# Designing a nanobody against an HTH domain protein from Lachnoanaerobaculum saburreum

The binder covered a surface near the C-terminus of the Lachnoanaerobaculum saburreum HTH domain protein, where the end of a helix, neighbouring strands and the chain's tail come together. All structures and binding effects described here were computed rather than measured.

Target sequence, possibly one domain of the protein: MYDKEGNKEGNKEGNKDVSYSDLNETQKVILQAIKNNPNITKREIQEKIGKGKTAVDRGISNLKEKGYIEHIGSNRTGYWKILR

Starting nanobody, numbered sequentially rather than by an antibody scheme: QVQLVESGGGVVQTGDSLMLSCTVSGHTISNSIMGWFRQTPRKQREFVAAIGVLLGSTIYGNSVKGRFTVSRDNAKNMVYLRMNSLKPEDTAVYFCAVFRGGRYGVRNPEGYGYWGQGTQVTVSS

Co-folded model of the target and the binder:
Amino acid sequence: MYDKEGNKEGNKEGNKDVSYSDLNETQKVILQAIKNNPNITKREIQEKIGKGKTAVDRGISNLKEKGYIEHIGSNRTGYWKILR
Amino acid sequence: QVQLVESGGGVVQTGDSLMLSCTVSGHTISNSIMGWFRQTPRKQREFVAAIGVLLGSTIYGNSVKGRFTVSRDNAKNMVYLRMNSLKPEDTAVYFCAVFRGGRYGVRNPEGYGYWGQGTQVTVSS
Repeated sequence: MYDKEGNKEGNKEGNKDVSYSDLNETQKVILQAIKNNPNITKREIQEKIGKGKTAVDRGISNLKEKGYIEHIGSNRTGYWKILR
Repeated sequence: QVQLVESGGGVVQTGDSLMLSCTVSGHTISNSIMGWFRQTPRKQREFVAAIGVLLGSTIYGNSVKGRFTVSRDNAKNMVYLRMNSLKPEDTAVYFCAVFRGGRYGVRNPEGYGYWGQGTQVTVSS
């Protein structure tokens, strides 16, 4: 009923400019985790969302292929940049 | 139909700066990831830079990082590549393109759909 929180107008503006209709639920959760912490590691994502390495690796690959994220720097010490 | 036209290429000296423009018609770029690639005759297209939808969302190839700057003007439907400290190794045909996605990420030319014909940049010693 009530927007789950002032999110009603926030959802109206924030979410309406960026559509996630091309993402499944796992991909959306991974993306949000990265938005909240651009330095998050794959292992931390696994812990945060309760999914195994294979699911997280695939979800990250899908997000890259769709242009949502890119990795900057080394595989071990880099960070994530959000593109859309 | 969608058309991308690069301009601003030319012959310059080592150390010079140059600015390339990409004019896009038939497609509004404001919600698109846009990329710059370059190609020499013997090589595949090399990723140069991309600019995302979100403000400040730019990515650079390792060989140009710190020297090149990608930018966009959504009102003019244009993308730019400012190239500073040019080297002979930067000699190439430069292409702009619209990211479409699929099975390839932003750094891979196969992830791009619409392409321009390119503009030649030649950097003399």

The target offered a hydrophobic side chain, L83, among charged residues including E65, K66, E70, K81 and R84. The binder approached it with I33 from CDR1, much of CDR2 and part of CDR3. Each trial altered the working design, the best sequence so far, and was compared with it.

## Trial 1: G102N + R107L

G102N + R107L: a far worse binder in the prediction. In the binder's CDR3, G102 had only grazed target E65, whereas R107 had formed a salt bridge with E70 and a hydrogen bond to the H71 backbone. The variant had no reliable placement on the target. Leucine can make neither polar interaction, a plausible cause, although the changes were not tested separately.

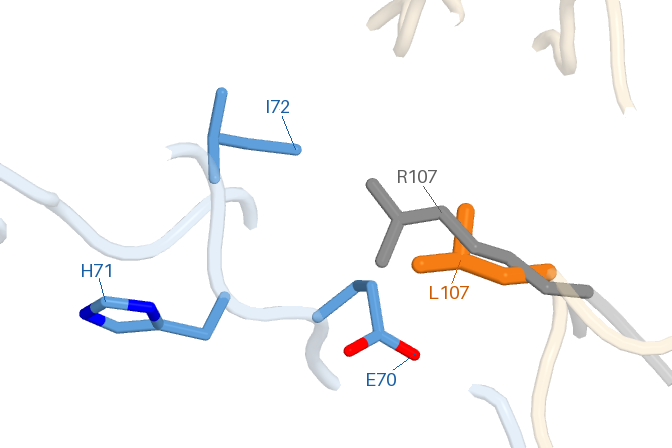
R107L is shown near target E70, H71 and I72, with the old side chain gray, the new one orange and target residues blue. Dashes in these pictures mark polar contacts in a single prediction; the description keeps to bonds found in a majority of the models.

## Trial 2: G101V

In the model, G101V appeared to compromise binding severely. The binder's G101, in CDR3, had made only slight contact with target E65, and with valine no dependable complex emerged. So small a contact did not explain the loss; the loop may have needed glycine's backbone freedom.

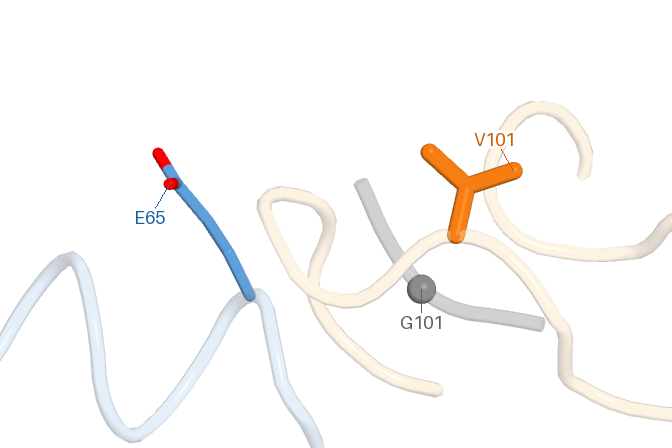
G101V is overlaid on the earlier pose beside target E65.

## Trial 3: L54Y + G111A

With L54Y + G111A in place, the binder was predicted to underperform the working design. In CDR2, L54 had rested against target I82, L83 and R84, with a backbone hydrogen bond to L83. Tyrosine kept these and reached K35, while CDR3 position 111 made no lasting contact in either form.

Elsewhere, binder I33 gained contact with R84 and S57 bonded to the I82 backbone, but V53 left R84 and R107 lost its bond to H71. The larger ring may have shifted the binder, though G111A could also have contributed.

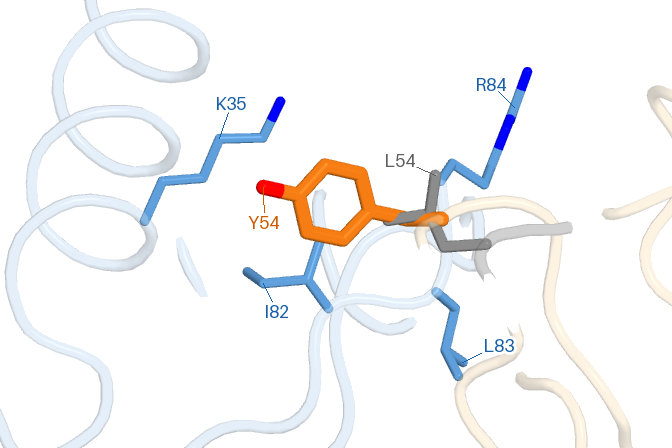
L54Y is shown with target K35, I82, L83 and R84.

## Trial 4: I33A + Y104A

Carrying I33A + Y104A, the binder was expected to bind far worse than the working design. Its I33 had lain against target G67 and L83, and Y104 in CDR3 had brushed E65. The variant could not be positioned with confidence. Alanine would remove hydrophobic cover from L83, but losing the tyrosine might also have unsettled CDR3.

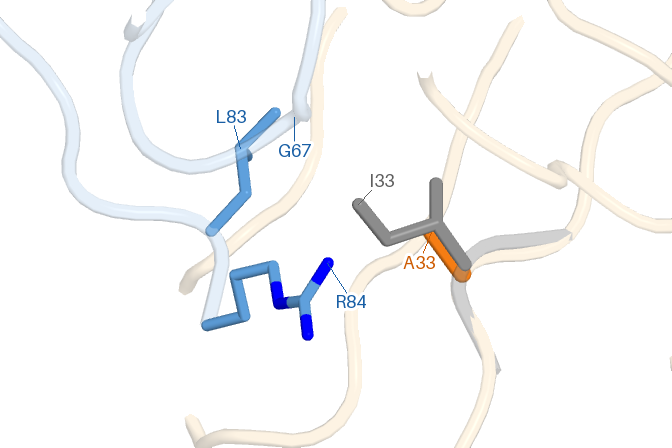
I33A is overlaid on the earlier pose near target G67, L83 and R84.

## Trial 5: V53W + G102Y

Against the working design, V53W + G102Y was predicted to leave a much poorer binder. Binder V53, in CDR2, had made a backbone hydrogen bond with target L83 and leaned on R84; G102 had scarcely met E65. No trustworthy arrangement remained. Tryptophan may have been too bulky where the backbones met, although either ring could have been responsible.

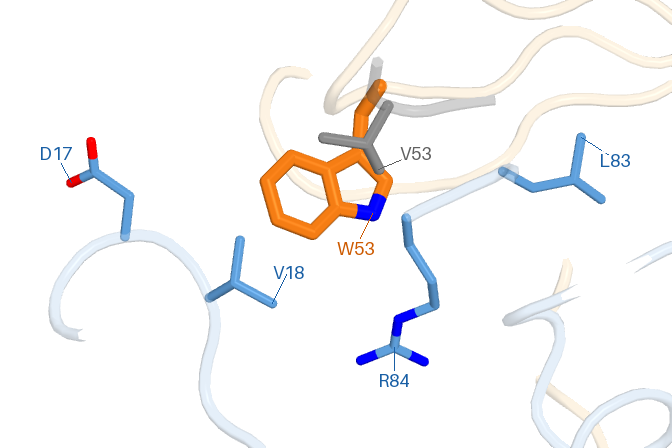
V53W is overlaid on the earlier pose with target D17, V18, L83 and R84.

## Trial 6: I59M

I59M: much weaker predicted binding. The binder's I59, in CDR2, had bridged target E70, I72 and L83, and the methionine variant found no convincing position. Methionine is also hydrophobic, but unbranched and flexible, which suggested that shape mattered here.

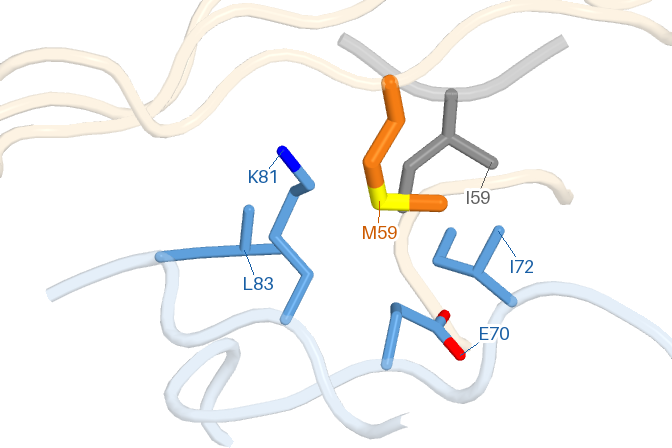
I59M is shown with target E70, I72, K81 and L83.

## Trial 7: V53I

V53I appeared to weaken modelled binding sharply. The binder's valine had sat against target R84 while its backbone bonded to L83; with isoleucine, the complex became uncertain. The change added just one carbon, implying little spare room at this position.

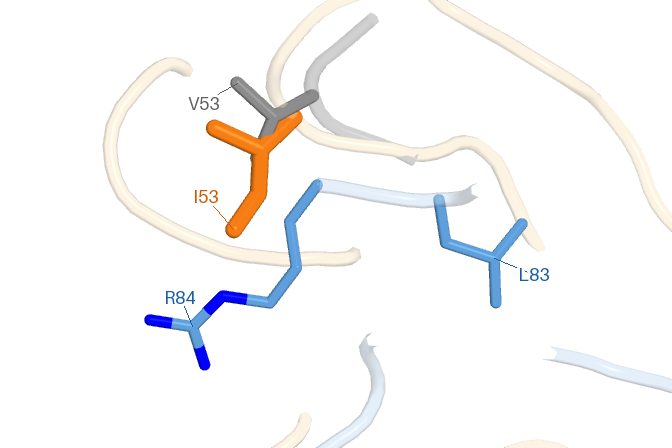
V53I is overlaid on the earlier pose beside target L83 and R84.

## Trial 8: Y104H + G105R

With Y104H + G105R in place, the binder was predicted to fall far short of the working design. In its CDR3, Y104 had skimmed target E65, and G105 had skimmed K64 and E65. No reliable complex was obtained. Arginine might have paired with E65, but it could equally have crowded the loop or repelled K64, and histidine's share was unknown.

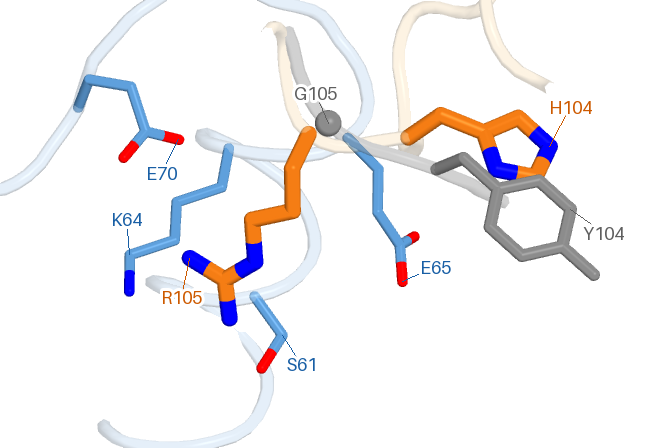
Y104H + G105R is overlaid on the earlier pose with target S61, K64, E65 and E70.

## Trial 9: V53A

Carrying V53A, the binder bound worse than the working design in the model. Alanine kept the backbone bond to target L83 but no longer reached R84. Its binder neighbour L54 lost contact with I82 and L83, including the hydrogen bond. New contacts from binder I33 to R84 and from S57 to the I82 backbone evidently did not compensate. Position 53 seemed to need enough bulk to keep L54 seated.

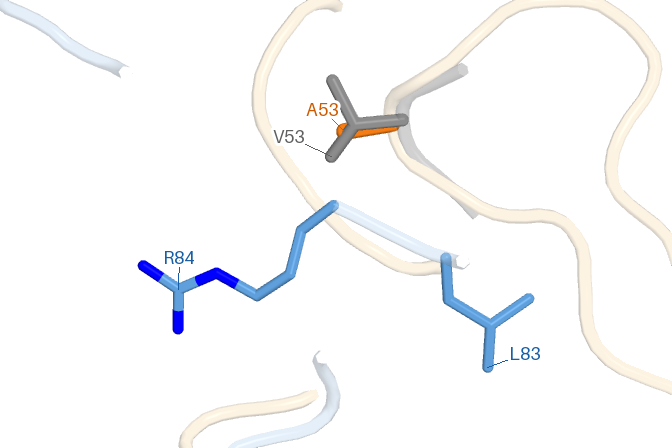
V53A is shown beside target L83 and R84.

## Trial 10: I33T + T58W

Against the working design, I33T + T58W was predicted to weaken binding greatly. Binder I33 had covered target G67 and L83, and T58 in CDR2 had hydrogen-bonded through its backbone to K81. The variant's placement was doubtful. Threonine would offer L83 less hydrophobic surface, and tryptophan might disturb CDR2, but the effects could not be separated.

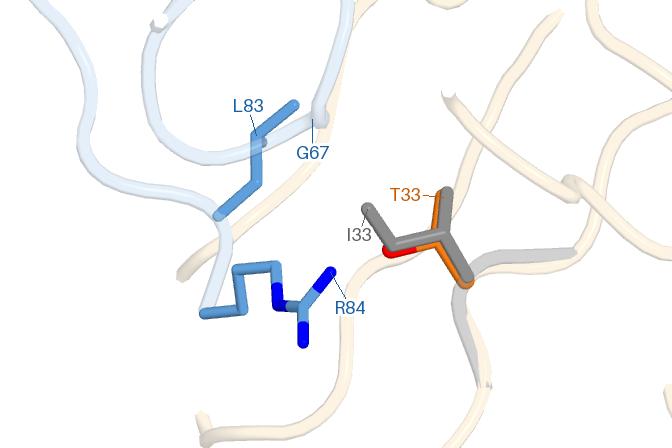
I33T is overlaid on the earlier pose near target G67, L83 and R84.

## Trial 11: I59H

I59H: a far poorer binder by computation. The binder's isoleucine had fitted against target E70, I72 and L83, whereas histidine gave no dependable fit. A flat, polar ring probably suited this surface badly. Together with I59M, the result pointed to a preference for a branched aliphatic side chain.

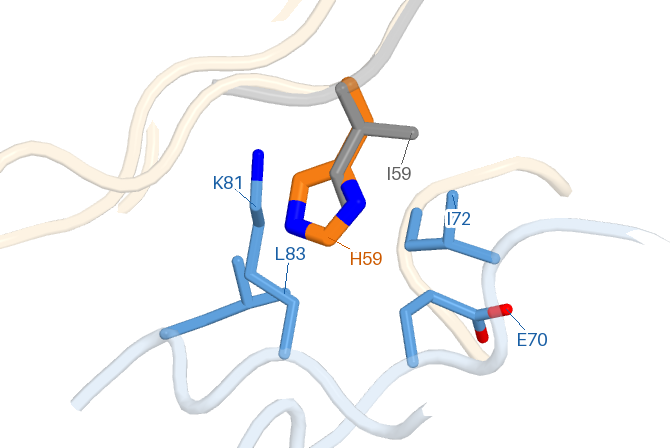
I59H is overlaid on the earlier pose with target E70, I72, K81 and L83.

## Trial 12: V53L + Y104L

In the prediction, V53L + Y104L appeared to damage binding badly. Binder V53 had engaged target L83 and R84, and Y104 had lightly touched E65; the variant could not be placed reliably. This agreed with a size limit at position 53, although Y104L may have contributed.

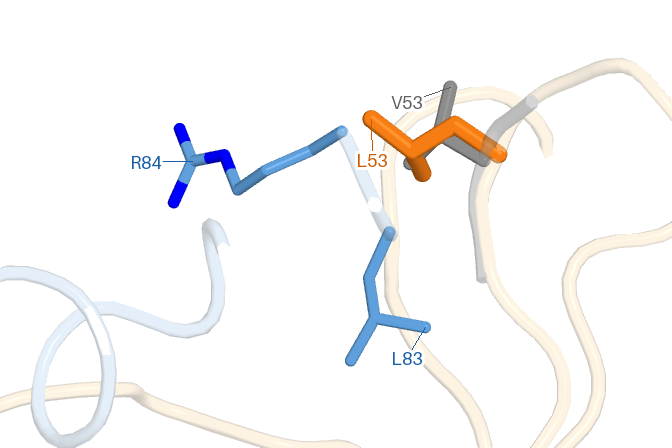
V53L is overlaid on the earlier pose beside target L83 and R84.

## Trial 13: Y104I + G105I

With Y104I + G105I in place, the binder was predicted to trail the working design by a wide margin. The original CDR3 residues had only fringed target E65 and, for G105, K64. Again no credible complex emerged. Those faint contacts explained little, but adjacent branched residues may have distorted the loop.

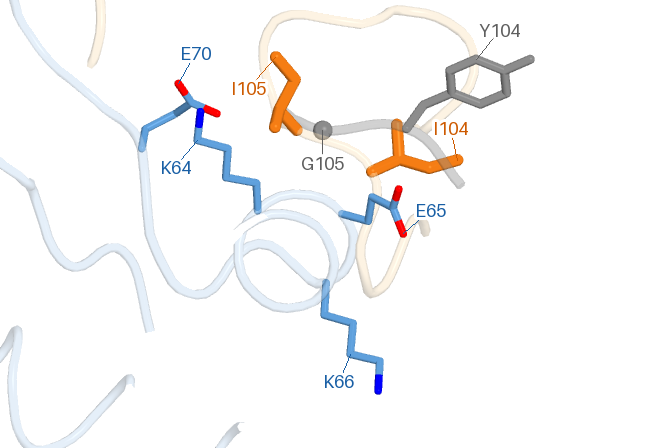
Y104I + G105I is overlaid on the earlier pose with target K64, E65, K66 and E70.

## Trial 14: L54I

Carrying L54I, the binder was expected to bind about as well as the working design. Like the binder's leucine, isoleucine nestled against target I82, L83 and R84 and made the backbone bond to L83. Either isomer apparently supplied suitable hydrophobic bulk. The working design remained the starting sequence.

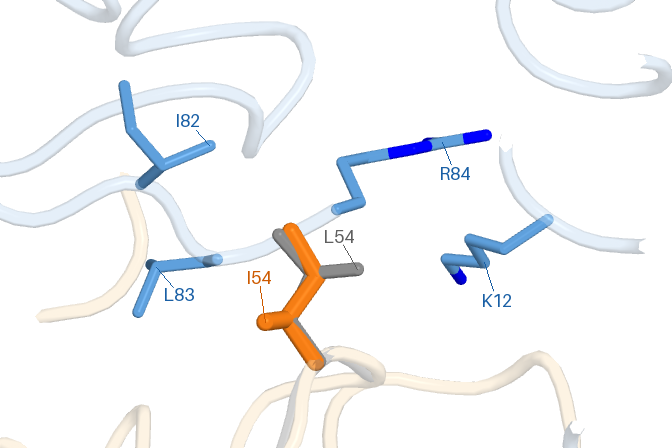
L54I is shown with target K12, I82, L83 and R84, the old binder overlaid on the new pose.

## Trial 15: I33T + F99V

Against the working design, I33T + F99V was predicted to leave a far weaker binder. Binder I33 had contacted target G67 and L83, while F99 in CDR3 had lain across K66 and G67. The variant had no well-defined position. Glycine exposes its backbone to close packing, and shrinking both residues over G67 may have opened a gap, though neither change was tested alone.

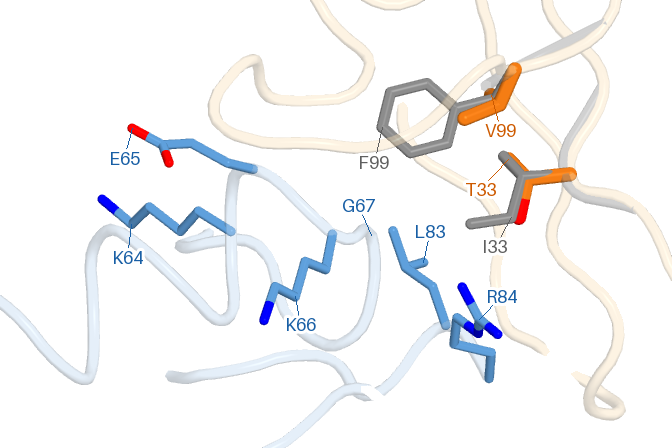
I33T + F99V is overlaid on the earlier pose with target K64, E65, K66, G67, L83 and R84.

## Trial 16: V53T + L55E

V53T + L55E: a better binder in the prediction. In CDR2, threonine retained the backbone bond to target L83 but gave up valine's contact with R84. Position 55 made no persistent contact before or after. Binder I33 lost contact with L83, and L54 lost its hydrogen bond there while staying packed against the target.

The contacts therefore did not explain the gain. Threonine preserves valine's size and branching, and glutamate may have replaced exposed hydrophobic surface or been attracted to target K81 and R84 from a distance. Neither could be credited alone, and both entered the working design.

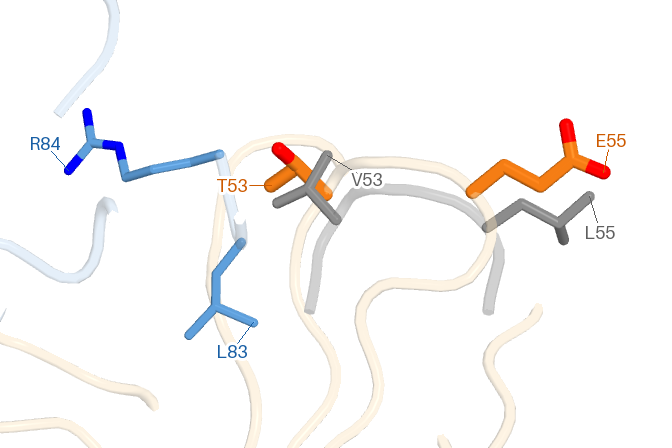
V53T + L55E is shown near target L83 and R84.

## Trial 17: G102E

G102E appeared to boost modelled binding over the new working design. Like glycine, the binder's glutamate only grazed target E65. However, binder I33 regained contact with L83, and F99 shifted from K66 to E65. Since like charges repel, attraction to E65 was an unlikely explanation; a side chain here may instead have steadied CDR3. The change was carried forward.

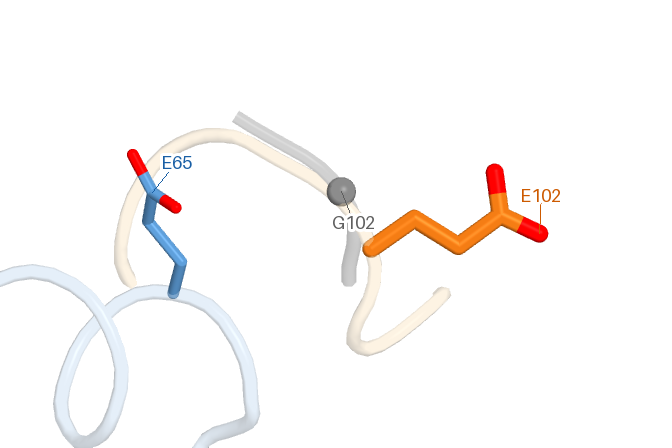
G102E is shown beside target E65.

## Trial 18: E102I

With E102I in place, the binder was predicted roughly to match the working design. Isoleucine likewise made only glancing contact with target E65, and binder F99 lost its E65 contact at no clear cost. The benefit at position 102 thus seemed not to require charge. The earlier G102N and G102Y variants each carried another change, so they did not test this idea. E102 was retained.

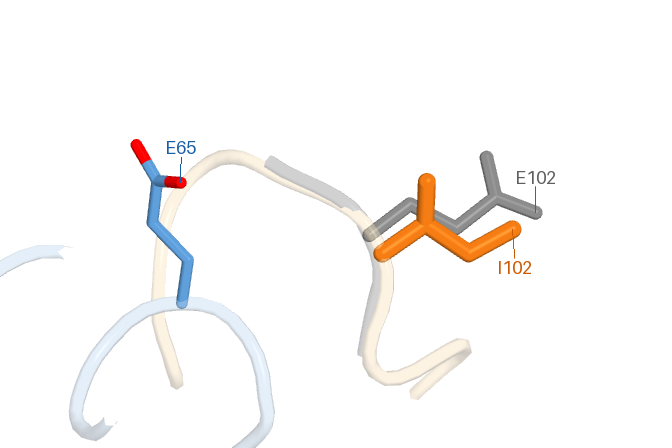
E102I is shown beside target E65.

## The final design

The best design carried V53T + L55E + G102E. It was predicted to bind far better than the starting nanobody, with a confidently modelled interface.

Final sequence: QVQLVESGGGVVQTGDSLMLSCTVSGHTISNSIMGWFRQTPRKQREFVAAIGTLEGSTIYGNSVKGRFTVSRDNAKNMVYLRMNSLKPEDTAVYFCAVFRGERYGVRNPEGYGYWGQGTQVTVSS

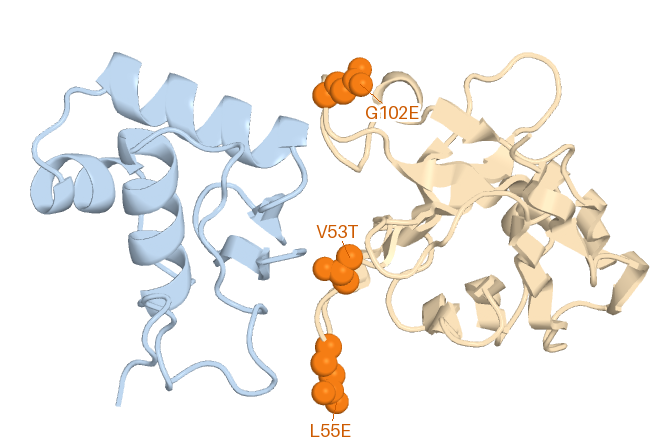
The final complex is shown with the target pale blue, the binder pale orange and the side chains that differ from the start as orange spheres.

## What this target wants from a binder

The predictions favored hydrophobic cover for target L83, supplied by binder I33, L54 and V106, with S57 alongside. Backbone hydrogen bonds from binder T53 to L83 and from T58 to K81 secured CDR2. Binder I59 met target E70 and I72, F99 covered E65 and G67, and R107 paired with E70 and bonded to the H71 backbone.

On the binder, the models preferred a valine-sized branched residue at 53, with threonine beside E55 doing best. They accepted leucine or isoleucine at 54, preferred isoleucine at 59, and favored glutamate or isoleucine over glycine at 102.

The predictions argued against enlarging or shrinking position 53, placing methionine or histidine at 59, or introducing valine at 101. They also favored keeping I33, T58, F99, Y104, G105 and R107 and avoiding tyrosine at 54, although that evidence came only from paired changes.